A nanobody against a DUF5666 domain-containing protein

The nanobody covers a patch of strands and adjoining loops on a DUF5666 domain-containing protein from Inquilinus, where aromatic and aliphatic side chains lie among charged ones. Every structure and every verdict on binding here comes from computation, not experiment.

Target sequence: MAQAPVVVAQAPATTVYVPARPMLTEKSGLIDFVLTDGSGRPEGAILRDKTLIRFSPSLAAAMDPDRSRLAPGRPLVVRGTVTGGRKSPALEAVEMGTDIYSMVTLGY

Starting nanobody: QVQLVESGGGLVQAGGSLRLSCVVSGSISSNDYTGWYRQAPGKQRELVAAISSGGGTNYVDSVKGRFTISKDNAKKTVYLQMNSLKPEDTADYFCNLIDIDDLDNDVWGQGTQVTVSS

Backbone model:
Amino acid sequence: MAQAPVVVAQAPATTVYVPARPMLTEKSGLIDFVLTDGSGRPEGAILRDKTLIRFSPSLAAAMDPDRSRLAPGRPLVVRGTVTGGRKSPALEAVEMGTDIYSMVTLGY
Amino acid sequence: QVQLVESGGGLVQAGGSLRLSCVVSGSISSNDYTGWYRQAPGKQRELVAAISSGGGTNYVDSVKGRFTISKDNAKKTVYLQMNSLKPEDTADYFCNLIDIDDLDNDVWGQGTQVTVSS
């Protein structure tokens, strides 16, 4: 089964480079709540299964420009790299979307 | 060793208001989130509102514009101001303290019942 296409949000309009995808961990689920920075920009989410997702505010803005998709009870799919401490590993998002067919990335 | 005690629930007519309080005892981390969840009979527990240590807030869509979460650090208390209450807001309301550095060690209060009559 081929992986769903991923949109590279920062690619120049006239040329699109599609880099080779790294091996990433995928997690999905419903959002419990959204983590925000001091200015209120989304920078992460906790899924209902206690999965901690971290992402840049720029990736969040690319995936959710109208602020409607990152909210409690909404679906989220993330592909990224696992990081974190001994007790609460985090998934650092490289790609995210509402389903596997709408994934967005700012690049690998 | 954090303990949470909810209060402020009760019976209120539709259109009325209540303020729930969650008093936090023990050490408070600047990295914690405090959330209000609710559970109606036969339904799954759902987030209502959450507030970060930095003041950022989350609301489920059904309460936006009607409920306000806030905190008073001097009193170690998190509030949920519930305005324009509707019968569908009837539920047990629970306070939850979430330590982002240790998500398996969350802390829940015992809950406070809110009943909204027509």

Residues are numbered sequentially along each chain, without an antibody scheme. At the outset, binder Tyr33 in CDR1, Asn58 in CDR2, Ile98 in CDR3 and framework Leu47 gather around the target's Phe33. CDR3 also reaches target Ile46, Lys50 and Leu52 on the strands, and Lys87 and Ser88 in a loop.

The CDR3 substitution Leu103Glu gives a far poorer predicted binder than the start. The leucine rests against target Ile46, Lys50 and Leu52, with a backbone hydrogen bond to Ser88. With glutamate, the nanobody cannot be placed reliably, plausibly because burying a carboxylate among hydrocarbon groups is costly even near a lysine.

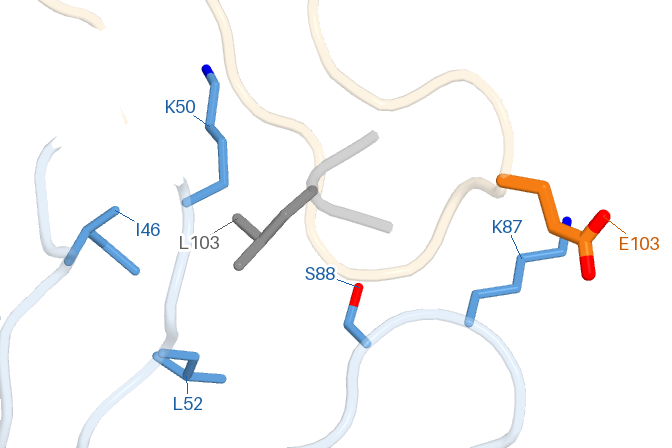
Leu103Glu overlaid on the earlier pose near target Ile46, Lys50 and Leu52, with the old side chain gray, the new one orange and target residues blue. Each close-up shows one of several predicted models, with close polar atoms joined by dashes; the discussion ignores those that don't recur across predictions.

Tyr59Gly with Leu103Gly is predicted to bind far worse than the start. Binder Tyr59 in CDR2 only grazes target Pro72, while Leu103 has a hydrophobic seat to lose. No dependable pose emerges. Glycine removes packing and loosens the backbone, but the two substitutions cannot be judged separately here.

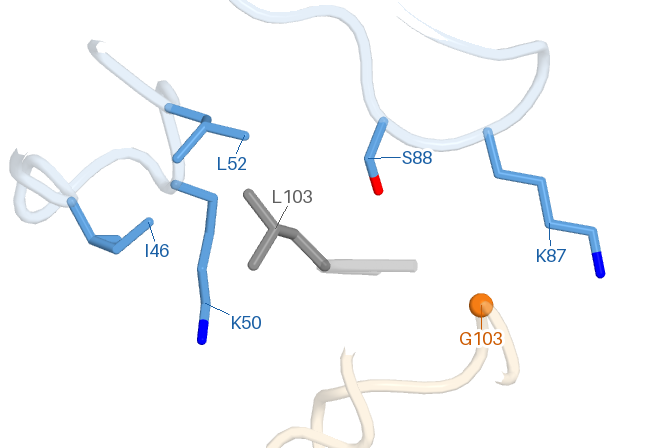
Leu103Gly overlaid on the earlier pose near target Ile46, Lys50 and Leu52.

Tyr33Asn with Asp106Asn is predicted to be deleterious, so the starting design stands. Binder Asn33 still meets target Phe33, but lacks the tyrosine's contact with Leu35 and its hydrogen bond to the Thr36 backbone, which now bonds to binder Ser52. In CDR3, Asn106 gives up the aspartate's salt bridge to target Lys50.

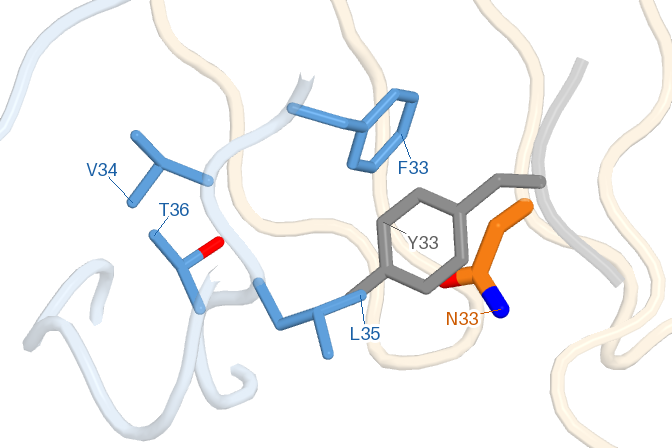
Tyr33Asn beside target Phe33, Leu35 and Thr36.

Asp106Asn alone is a better predicted binder and becomes the best design so far. The salt bridge to target Lys50 dwindles to a glancing contact, and the backbones of binder residues 101 to 103 lose their hydrogen bonds to target Ser88. In exchange, binder Leu103 leans on Ser88 and bonds backbone to backbone with target Lys87, while binder Asn58 reaches target Pro72. The resettled loop may be worth more than the ion pair. The result also implicates Tyr33Asn in the preceding loss.

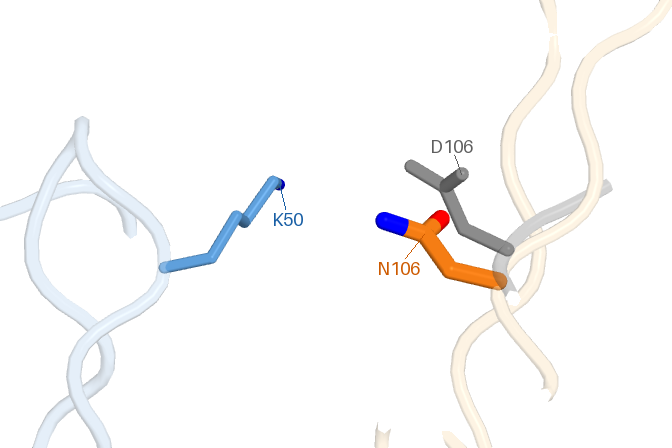
Asp106Asn beside target Lys50.

Adding Asp101Asn to this design is predicted to be strongly deleterious. Binder Asp101 only brushes target Lys87 and Ser88, whereas Asn101 makes a backbone hydrogen bond to Ser88. Its neighbor Ile100, however, loses its own bond to Ser88 and its packing against target Ile46 and Leu52. The new polar contact appears to come at the price of a hydrophobic anchor.

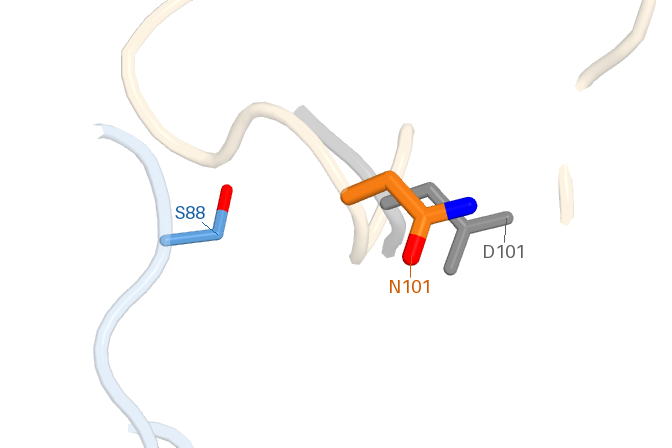
Asp101Asn beside target Ser88.

Tyr33Phe is predicted to bind worse than the Asp106Asn design. The ring still lies against target Phe33 and Leu35, but without a hydroxyl it cannot bond to the Thr36 backbone. Binder Ile100 also lets go of target Leu52 and Ser88, so some of the cost may arise in CDR3.

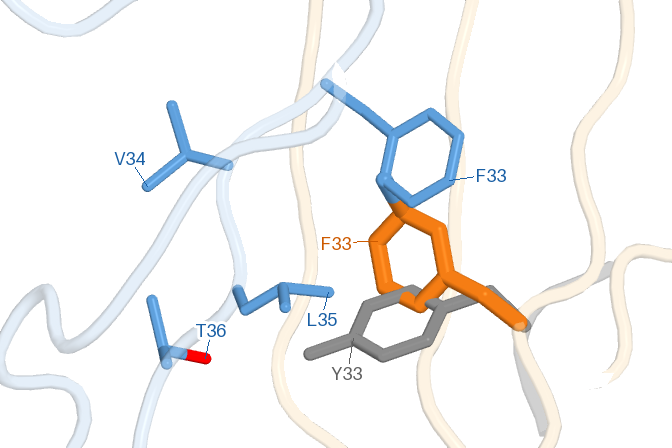
Tyr33Phe beside target Phe33, Leu35 and Thr36.

Leu103Met yields a much poorer predicted binder. In the best design so far, the leucine touches target Leu52 and Ser88 and pairs its backbone with that of Lys87; with methionine, the binding geometry is uncertain. Hydrophobicity alone seems insufficient, and leucine's compact, branched shape may matter.

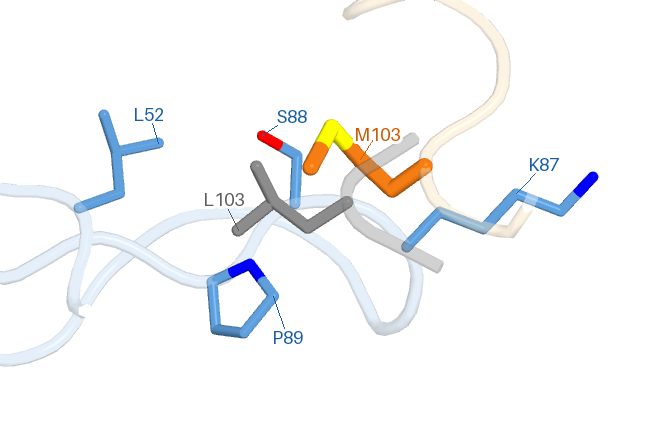
Leu103Met overlaid on the earlier pose near target Leu52, Lys87 and Ser88.

Gly56Arg in CDR2 is predicted to bind far worse. The glycine just skims target Thr36, and the variant has no trustworthy placement. Arginine may be too bulky for this spot, although so faint an original contact explains little.

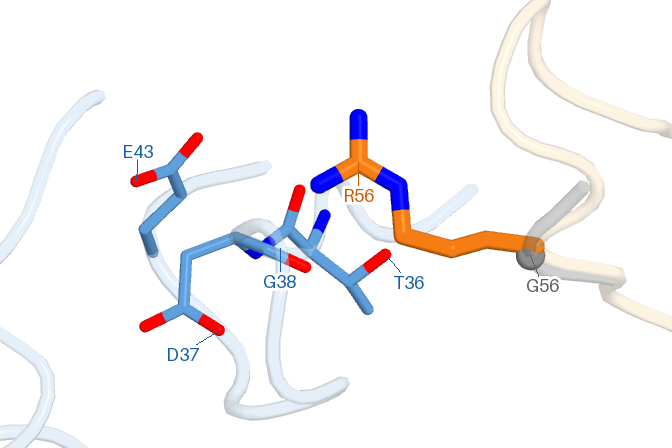
Gly56Arg overlaid on the earlier pose near target Thr36, Asp37 and Glu43.

Together, Asn58Gln and Asn105Leu are predicted to be strongly deleterious. Binder Asn58 lies against target Phe33, Val34 and Pro72 and bonds to the Val34 backbone, while Asn105 in CDR3 has no persistent target partner. The variant settles into no convincing pose, so contacts cannot apportion the loss.

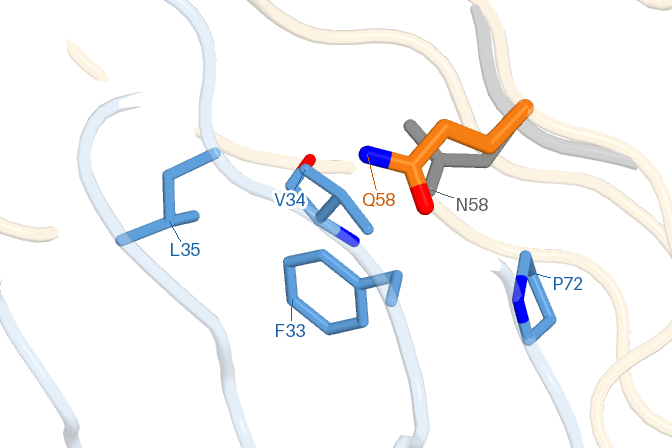
Asn58Gln overlaid on the earlier pose near target Phe33, Val34 and Pro72.

Gly56Ser with Asn58Gln is predicted to bind better, and both join Asp106Asn in the best design so far. Gln58 preserves the asparagine's packing and its bond to the target's Val34 backbone, and Ser56 lightly touches target Thr36 and Gly40. These nearly unchanged contacts do not explain the gain or assign it to either substitution. Since glutamine can be accommodated, the preceding loss may stem from Asn105Leu, unless Gln58 depends on Ser56.

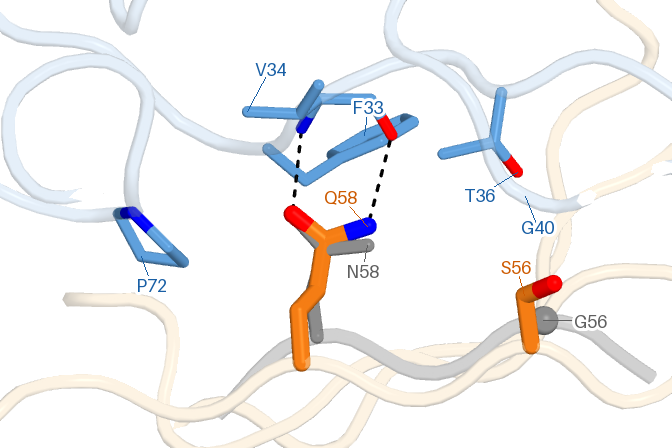
Asn58Gln and Gly56Ser beside target Phe33, Val34, Thr36, Gly40 and Pro72.

On this new background, Gln58Trp makes a far poorer predicted binder. Glutamine fits among target Phe33, Val34 and Pro72 while offering an amide to the strand's backbone. Tryptophan leaves the pose unresolved, perhaps because a large, rigid indole cannot reproduce that fit and bond.

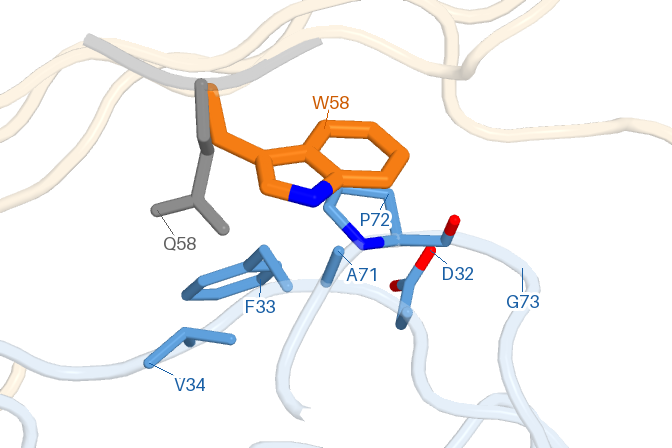
Gln58Trp overlaid on the earlier pose near target Phe33, Val34 and Pro72.

The pair Ile98Leu and Leu103Ser is predicted to bind much worse, with no reliable arrangement of the complex. The first alters the branching of a side chain resting on target Phe33; the second replaces the hydrocarbon against target Leu52 with a small polar group. Earlier designs make the serine suspect, but Ile98Leu is not tested alone.

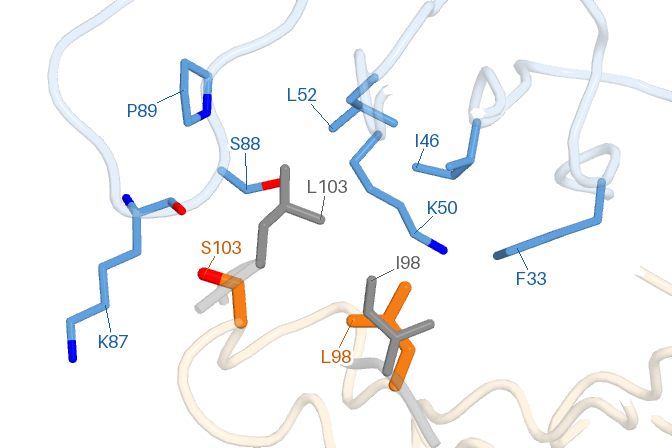
Leu103Ser and Ile98Leu overlaid on the earlier pose near target Phe33, Leu52 and Ser88.

Tyr33Asn combined with Ser56Arg is predicted to be strongly deleterious. Binder Asn33 keeps a bond to the target's Thr36 backbone but loses the ring's packing against Phe33 and Leu35. Arg56 comes near target Arg67, where like charges probably repel. The nanobody shifts, and its Asp102 parts from target Lys87.

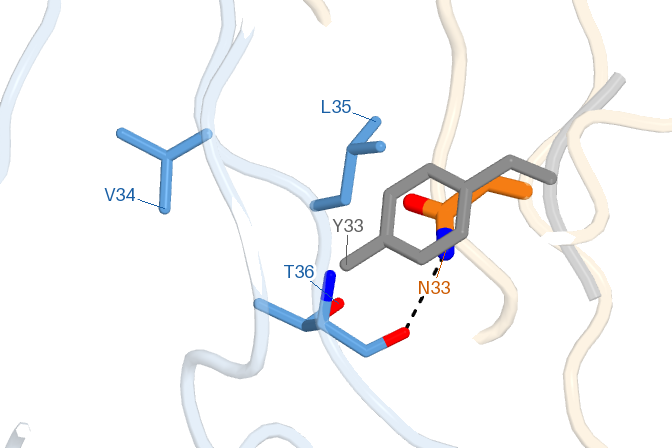
Tyr33Asn near target Val34, Leu35 and Thr36, with the old binder overlaid on the new pose.

Tyr33Ser is a far poorer predicted binder. Serine scarcely reaches target Phe33 and Leu35 and makes no bond to Thr36. As the nanobody moves, its Tyr37 gains contact with target Phe33 and Lys50, and its Ser52 bonds to Thr36. However, binder Asp61 loses a salt bridge to target Arg74, and Asp102 leaves target Lys87. The missing ring evidently may help set the orientation of the whole binder.

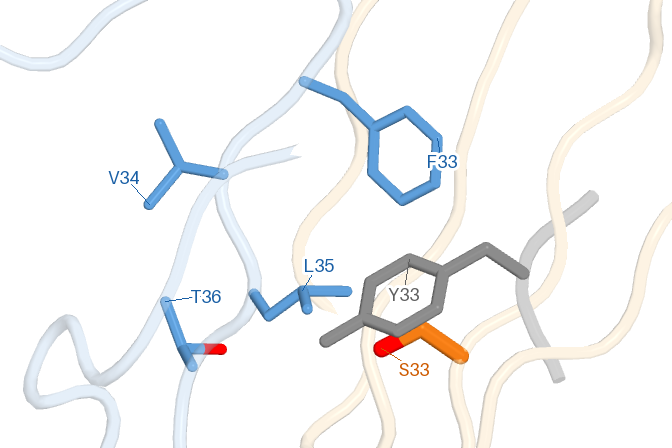
Tyr33Ser beside target Phe33, Leu35 and Thr36.

Leu103Gly on its own is predicted to bind far worse. No side chain remains to meet target Leu52 and Ser88, and no well-defined pose is found. Leucine's packing may be what holds the backbone in place for its bond to target Lys87.

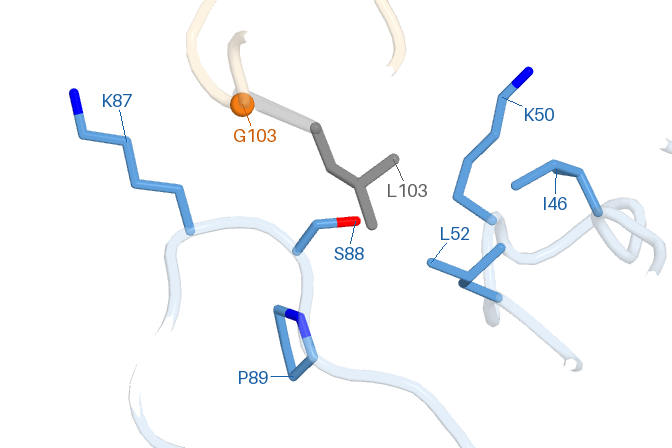
Leu103Gly overlaid on the earlier pose near target Leu52, Lys87 and Ser88.

Tyr33Gln with Ser56Ala gives a poorer predicted binder. Ala56 skims target Thr36 and Gly40 much as serine does. Gln33 retains target Phe33 but loses Leu35 and the Thr36 bond, and binder Asp102 slips off target Lys87. The contacts point toward position 33, though neither substitution is isolated.

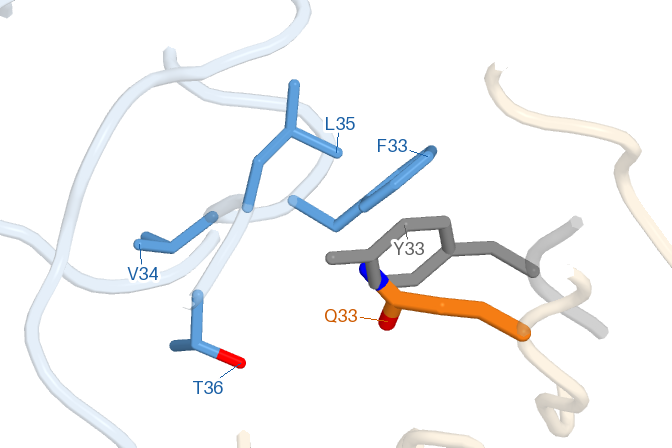
Tyr33Gln beside target Phe33, Leu35 and Thr36.

Tyr33Phe, now alongside Ser56, Gln58 and Asn106, is predicted to be beneficial and is kept. As before, the ring stays against target Phe33 and Leu35 and forfeits the Thr36 bond. This time binder Ile100 keeps its contacts, while target Lys50 gains a hydrogen bond from binder Asn96 and packing from Ile98. The value of the hydroxyl thus seems to depend on the CDR2 background and on how CDR3 settles.

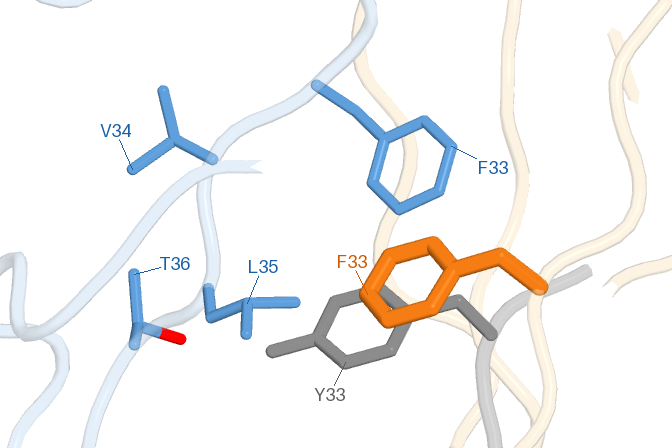
Tyr33Phe beside target Phe33, Val34, Leu35 and Thr36.

The best design overall carries Tyr33Phe, Gly56Ser, Asn58Gln and Asp106Asn. It is a far better predicted binder than the start, with a confidently modelled interface.

Final nanobody: QVQLVESGGGLVQAGGSLRLSCVVSGSISSNDFTGWYRQAPGKQRELVAAISSGGSTQYVDSVKGRFTISKDNAKKTVYLQMNSLKPEDTADYFCNLIDIDDLDNNVWGQGTQVTVSS

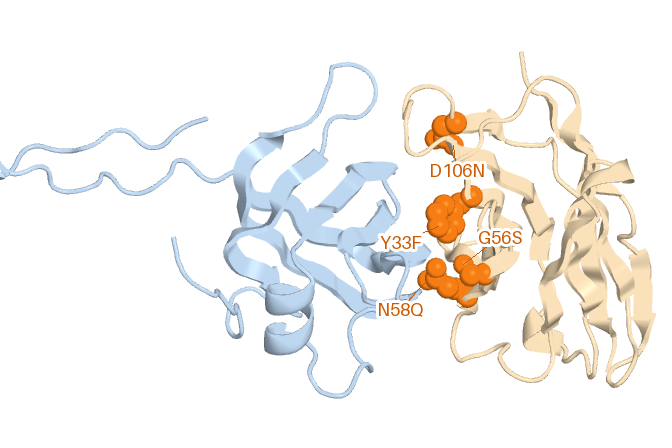
The final complex, with the target pale blue, the binder pale orange and side chains that differ from the start as orange spheres.

The predictions favor a binder that surrounds target Phe33, here with its own Phe33, Ala50, Gln58, Ile98 and Ile100. Binder position 33 does best with an aromatic ring that also reaches target Leu35, the choice of tyrosine or phenylalanine depending on context. Position 58 suits an amide that bonds to the target's Val34 backbone, and position 56 a small residue, with glutamine and serine favored as a pair.

In CDR3, they favor leucine at 103 against target Leu52 and the Lys87–Ser88 loop, aspartate at 101, and neutral asparagine at 106 beside target Lys50. The framework completes the modelled interface, with Tyr37 bonding to target Asp32 and Lys50, Leu47 and Val60 against Pro72, and Asp61 paired with Arg74. The predictions argue against replacing binder Leu103, putting a smaller polar side chain at 33, or introducing arginine at 56 or tryptophan at 58.